Substitutions in a nanobody designed against an Mrr-like domain protein

The target was a restriction system protein from the Parcubacteria group containing an Mrr-like N-terminal domain. The site comprised several helical segments, adjoining loops and the C-terminal tail.

Target sequence: MFKSSFPGKWGVEDLIVFSLYLSGKDKKQGLDFEDLTNECFKNFPQVFCLKKYPVWPDTRKLDRPLRDLRRKGLIKNDIKWRFFLTAKGEKIAREASKLLSQKKLFNF

Starting nanobody sequence: QVQLQESGGGLVQAGGSLRLSCAASGNTSLIGVMGWYRQAPGKEREFVAAITTNGNTLYADSVKGRFTISRDNAKNTVYLQMNSLKPEDTAVYYCASLSIGYWGQGTQVTVSS

Structure prediction before any mutation:
């Protein structure tokens, strides 16, 4: 997921993992789909907004990335569809925090 | 377009404290996750701290317990309270919007022994 480590930029899956990590790193509280969408939108509005109406989130930006993250074993959900980082996902999110120092991420 | 302006840097004795400010202006609705980075002479820029719009924080291990990031969303301003400063904290400190990849011009922090 972060293996290419931004020779250019973070992808949508990376931003979702990062948002989930920051929202719950002190407590293991899952976020349901609406809360996770809001967290992603508030953290990265340019990525997760509706293009025509940027003050509103675009929930479609999470559908396929969430399925892919589950298949990769980086997130899991409970029966109420609250999303949690797995141990693997949390490790990747911690490593991704160190990647924030890489110049290429912010060389625009 | 968003502009970021840092302030509050200066010269301080080891063990002392400084508070940095970063004011955002322009299209501030695009300001999501904000952070601080620093660059010492001859070294690569490194992460210091980040804060989400909802107030969740992340710190580099080297500053945990000494630095506190905070934000005032009404003023579009992010702060870095730096306590127990060490000579190793000497650097230019940059404010950044992680969501849009914009940087400020930086403010110099120098910690003397």

All structures, and every judgement that binding rose, fell or held, were computed rather than measured. Residues are numbered sequentially along each chain. Initially, the binder's CDR1 met target Asn43 and Phe44, CDR2 lay against target Leu22, Glu39 and Lys42, and CDR3 reached target Phe44 and Gln46. Aromatic framework residues covered target Leu100 and Phe106. Each step modified the best design so far.

The first step combined S29I and G32D in CDR1 and was predicted to diminish binding greatly. Both original residues had grazed target Pro45, with Gly32 also near target Lys42 and Asn43. The variant could not be placed reliably. Aspartate may have needed more room than glycine, or disfavoured the loop's conformation.

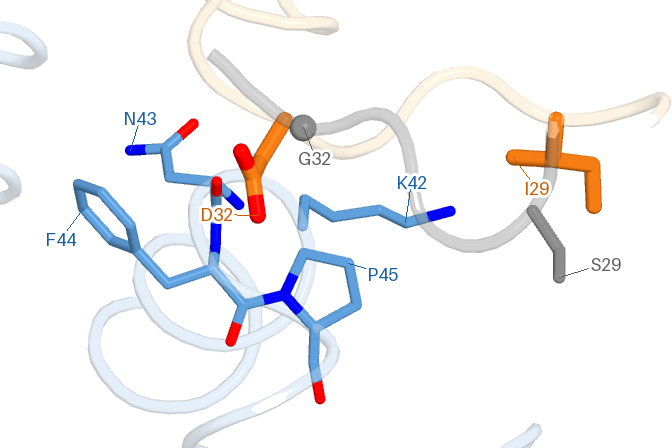
S29I and G32D are overlaid on the earlier pose, with old side chains gray, new ones orange, and target Lys42, Asn43 and Pro45 blue. Dashes in these pictures mark polar contacts in a single prediction; the discussion ignores those that don't recur across predictions.

Together, V33T, N54S, L58W and G101L came out behind in the prediction. Binder Val33 had rested on target Asn43 and Phe44, Asn54 had hydrogen-bonded to target Glu39, and Leu58 had touched target Leu22 and Ser97; Gly101 had no steady partner. No dependable pose emerged, although a shorter serine or a bulky tryptophan could plausibly have disturbed CDR2's fit.

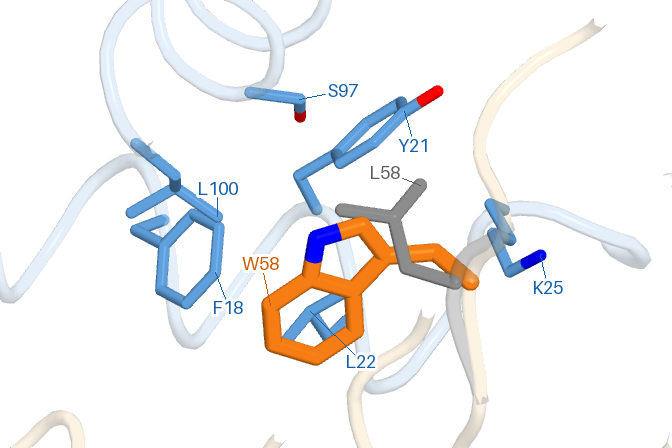
L58W is overlaid on the earlier pose near target Phe18, Leu22 and Ser97.

The pair L58I and L98R was expected to reduce affinity sharply. In CDR3, Leu98 had lain against target Phe106, so arginine introduced a charge at a hydrophobic contact. Isoleucine also reshaped the side chain facing target Leu22. The binding geometry was uncertain, and either substitution could have been responsible.

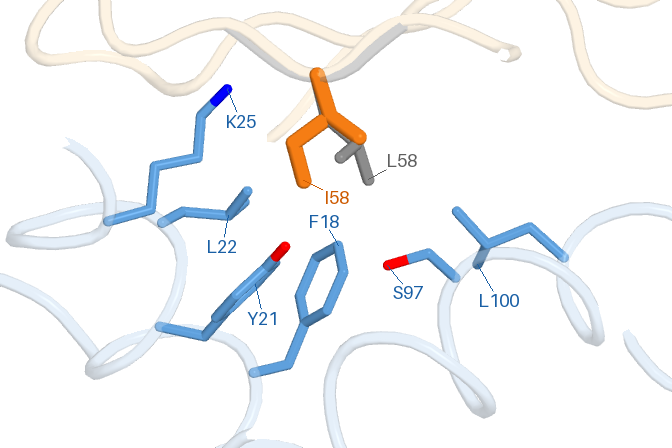
L58I is superimposed on the earlier pose beside target Tyr21, Leu22 and Ser97.

With T52L and N54L in CDR2, the modelled interface deteriorated. Binder Thr52 had fitted against target Leu22 and Asn43, where leucine may have been too large. At position 54, leucine could not reproduce asparagine's hydrogen bond to target Glu39. No reliable pose was available to check either explanation.

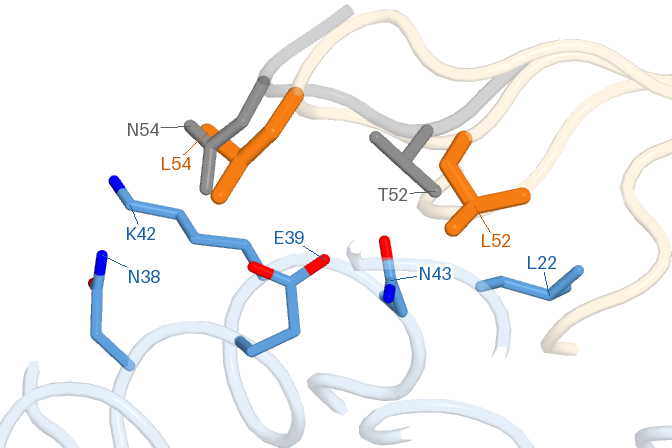
T52L and N54L are shown with target Leu22, Glu39 and Asn43.

Replacing two glycines, through G32N and G101F, was predicted to diminish binding. Binder Asn32 bonded to the backbone of target Lys42, and Phe101 in CDR3 reached target Pro7, Phe44 and Leu100. However, the binder shifted: Val33 lost its backbone hydrogen bond with target Asn43, and framework Tyr37 left target Phe106. The new contacts apparently did not repay the displacement.

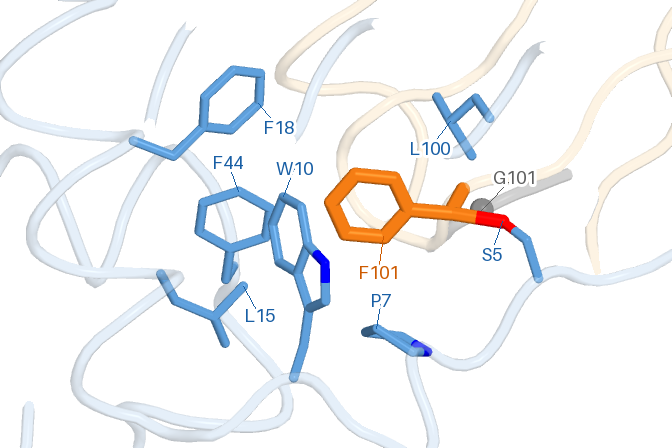
G101F is shown near target Pro7, Phe44 and Leu100, with the old binder laid onto the new pose.

The CDR3 substitutions S97R and S99T came out behind, leaving the starting sequence as the best design so far. Binder Ser97 had made no consistent contact, whereas Ser99 had rested on target Phe44. Arginine may have crowded the base of the loop, but the variant's placement was too uncertain to tell.

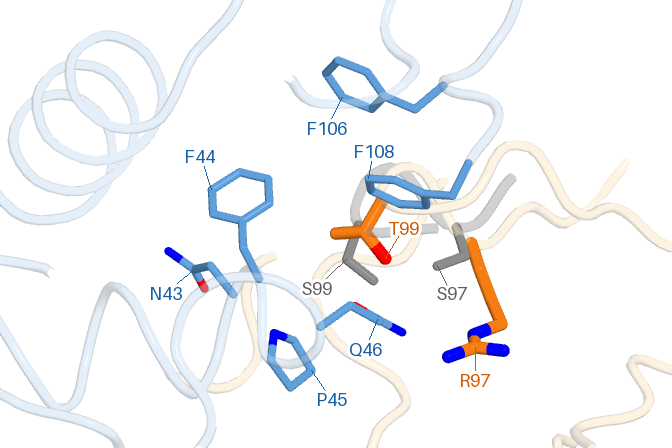
S97R and S99T are shown with target Phe44, Phe106 and Phe108.

In CDR2, T53P and T57V were predicted to boost binding greatly, and both were carried forward. Binder Pro53 gave up threonine's hydrogen bond to the backbone of target Lys42, but nestled against both that residue and target Asn43. Val57 lost a backbone bond to target Lys25, while Asn56 gained contact with target Ser23. Proline may have stiffened the loop in a shape suited to the helix, although its effect was not isolated.

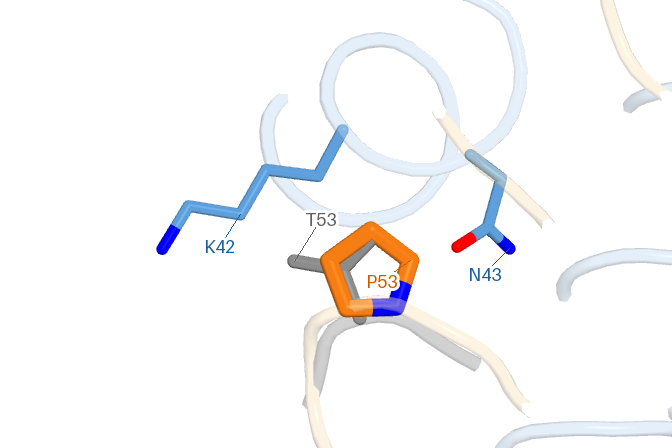
T53P is shown beside target Lys42 and Asn43.

Next, L58I with I100E was expected to reduce affinity. Binder Ile58 kept target Leu22 but exchanged target Ser97 for Phe18. In CDR3, Glu100 touched target Gln46 as isoleucine had. These modest differences did not clearly explain the decline, though partly burying a carboxylate without a compensating charge can be costly.

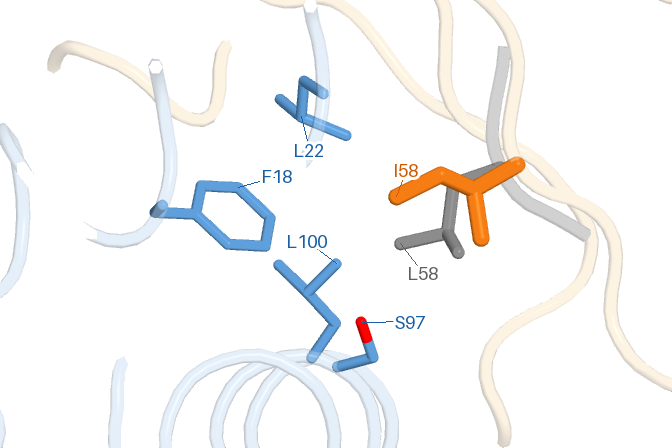
L58I is shown among target Phe18, Leu22, Ser97 and Leu100.

Combining L30I and S99T left predicted binding essentially unchanged, and the pair was not kept. In CDR1, Ile30 settled against target Gln46, which leucine had only brushed. Binder Thr99 stayed on target Phe44 and bonded to the backbone of target Asn43. Meanwhile, Val33 lost its backbone bond to target Asn43 and its contact with target Phe44, so gains and losses may have cancelled.

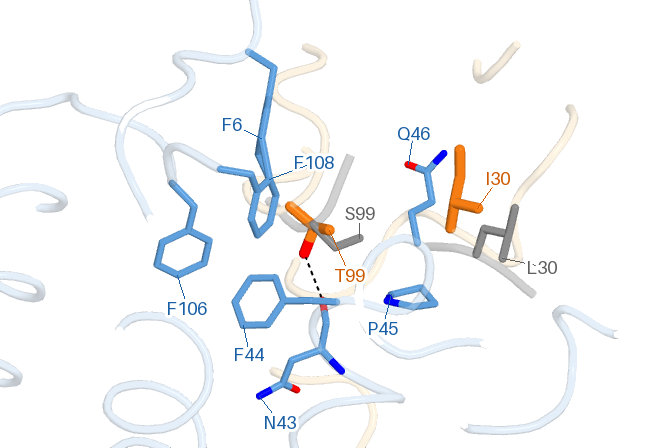
L30I and S99T are shown with target Asn43, Phe44 and Gln46.

When L30I was paired with the reversion V57T, the modelled interface improved, giving a new best design so far. Binder Ile30 again met target Gln46, and Thr57 lay lightly against target Lys25 and Asp26, a charged patch that probably suited a hydroxyl better than valine's methyl. Binder Tyr37 also gained contact with target Leu100, and Leu58 with target Lys25. The result suggested that the earlier CDR2 gain had not depended on valine.

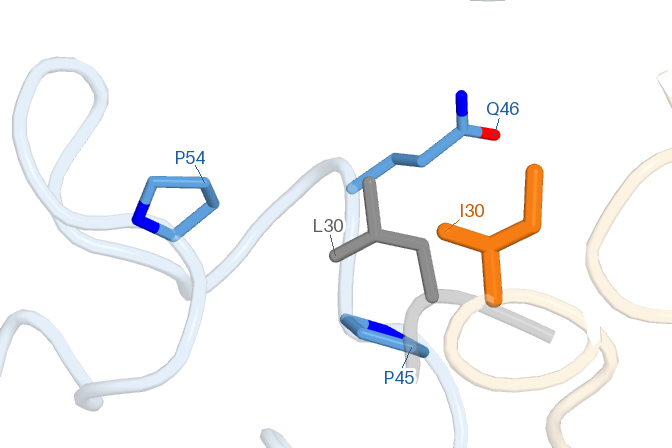
L30I is shown near target Pro45, Gln46 and Pro54.

The adjacent substitutions I100L and G101Q were predicted to diminish binding. Where the old residues had only skimmed the surface, binder Leu100 engaged target Gln46 and Gln101 reached target Phe6. Yet framework Tyr37 lost both its packing and its hydrogen bond with target Leu100, and binder Leu58 left target Lys25. Closer CDR3 contact seemingly came at the expense of the fit elsewhere.

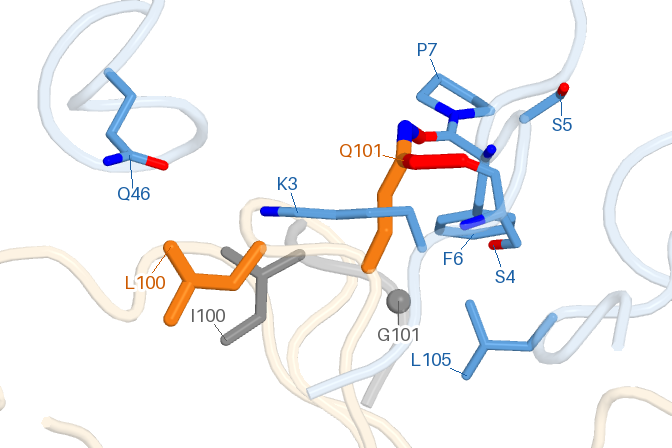
I100L and G101Q are shown with target Phe6, Pro7 and Gln46.

A step combining I30L, V33T, T52K and S99I came out far behind in the prediction. Binder Val33, Thr52 and Ser99 had all converged on target Asn43. Isoleucine removed the hydroxyl that had bonded to its backbone, and lysine put a long, charged chain in a compact residue's place. Without a trustworthy pose, the loss could not be assigned to any one substitution.

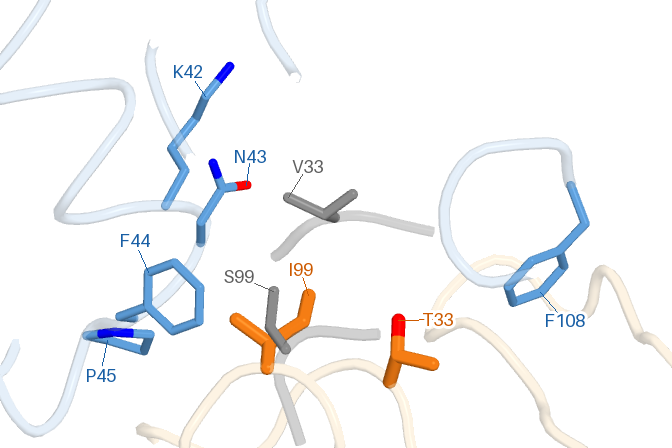
V33T and S99I are shown around target Lys42, Asn43 and Phe44.

Expected affinity held about level with T57S and Y102Q, and neither was retained. Binder Ser57 preserved a hydroxyl and a glancing contact with target Lys25, while Gln102 lost tyrosine's marginal contact with target Phe108. Both positions appeared peripheral, and the accompanying loss of packing between binder Tyr37 and target Leu100 was tolerated.

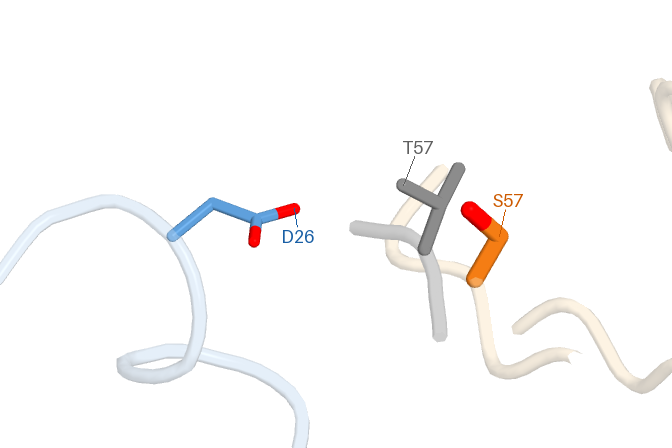
T57S is shown beside target Asp26.

After V33T and L98I, the modelled interface deteriorated markedly. Binder Thr33 replaced valine's packing against target Asn43 with hydrogen bonds, and residue 98 moved from target Leu100 to Pro7. Binder Tyr37 lost its hold on target Leu100, and Thr52 left target Leu22. The added bonds may have been worth less than the lost packing, since polar groups must shed water to form them.

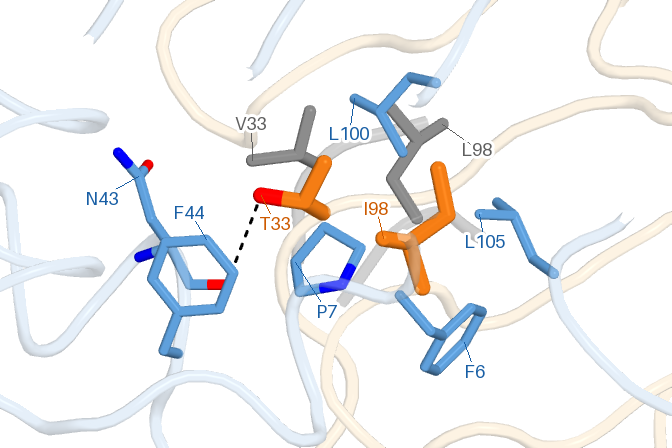
V33T and L98I are shown with target Pro7, Asn43 and Leu100.

Introducing L58D and L98P was expected to reduce affinity substantially. Binder Asp58 formed a salt bridge with target Lys25 and a hydrogen bond to target Ser97, but also placed a charge against hydrophobic target Leu22. Pro98 still touched target Leu100, yet binder Tyr37 and Ser99 lost their hydrogen bonds to the target backbone. Charge burial, distortion of CDR3 by proline, or both may have outweighed the salt bridge.

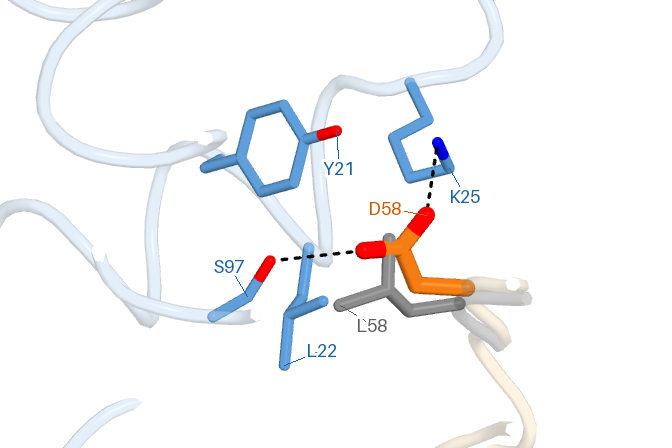
L58D is shown among target Tyr21, Leu22, Lys25 and Ser97.

The combination of S99N and G101V came out behind. Binder Asn99 bonded to target Gln46 instead of the backbone of target Asn43, and Val101 reached target Leu105. Elsewhere, binder Tyr37, Asn56 and Leu58 lost packing against target Leu100, Ser23 and Lys25, respectively. Larger CDR3 side chains again seemed to loosen other parts of the interface.

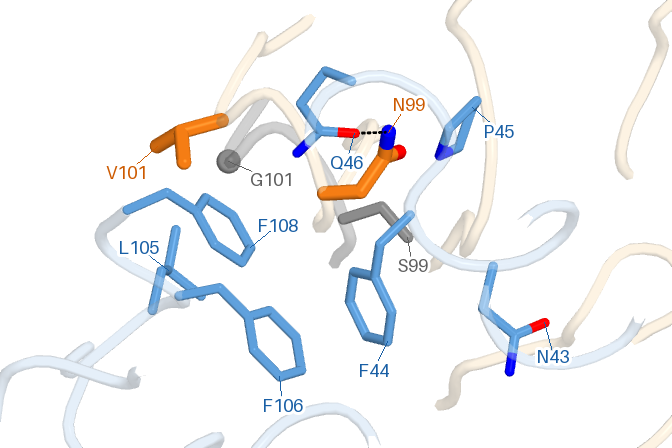
S99N and G101V are shown with target Asn43, Gln46 and Leu105.

Made together, V33L, N56D, L98I and S99T were expected to enhance affinity, and all were kept. Binder Leu33 retained nonpolar packing against target Asn43. In a shifted pose, Ile98 moved from target Leu100 to Leu105 and Phe106. The backbones of binder Ile98 and Gly101 bonded to that of target Phe106, while Thr99 kept serine's contacts and added a backbone bond with target Phe108. Beta-branched residues favour extended chains and may have supported this strand-like pairing, although neither L98I nor S99T had produced a gain in other combinations. Binder Asp56 stayed against target Leu22 and Ser23 but exchanged a hydrogen bond to target Glu39 for a nearby like charge, so it may have been merely tolerated.

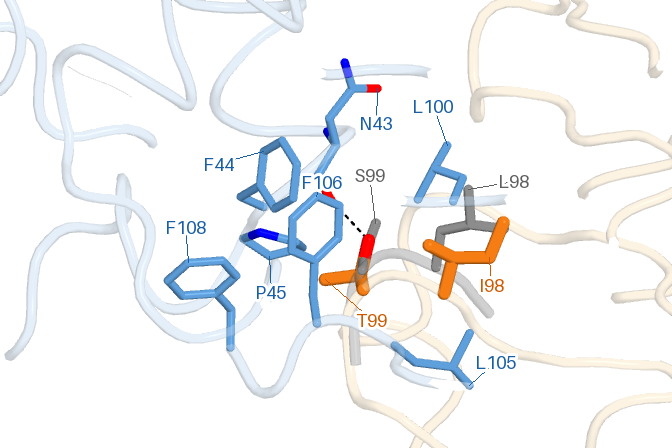
L98I and S99T are shown with target Phe44, Leu105, Phe106 and Phe108.

This variant was the best overall and came out far ahead of the start in the prediction. It carried L30I, V33L, T53P, N56D, L98I and S99T, and its interface was modelled with confidence.

Final nanobody sequence: QVQLQESGGGLVQAGGSLRLSCAASGNTSIIGLMGWYRQAPGKEREFVAAITPNGDTLYADSVKGRFTISRDNAKNTVYLQMNSLKPEDTAVYYCASITIGYWGQGTQVTVSS

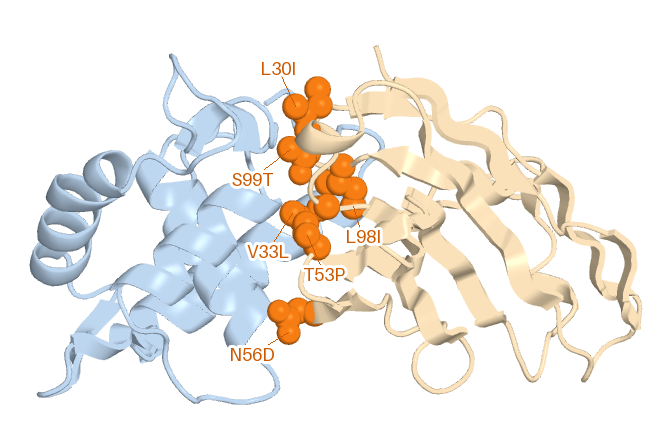
The whole complex is shown with the target pale blue, the binder pale orange, and side chains that differ from the start as orange spheres.

Overall, the predictions favoured a binder that held the surface around target Asn43 while pairing with the C-terminal tail. On the binder, this meant aliphatic residues at 30 and 33, compact Thr52, rigid Pro53, and Asn54 to hydrogen-bond with target Glu39 and Lys42. Leucine was preferred at 58, beside target Lys25. In CDR3, the favoured pattern was a branched hydrophobic residue at 98, a small hydroxyl side chain at 99 and glycine at 101. Framework aromatics Tyr37, Phe47 and Trp103 covered the hydrophobic patch at target Leu100 and Leu105.

The predictions disfavoured variants that replaced binder Gly32, Gly101, Asn54 or Leu58, enlarged Thr52, put threonine at 33, or put arginine or proline at 98. Because substitutions always came in groups, these individual preferences remained inferences. New side-chain contacts generally brought no predicted benefit when they came with the loss of existing ones, particularly those of framework Tyr37.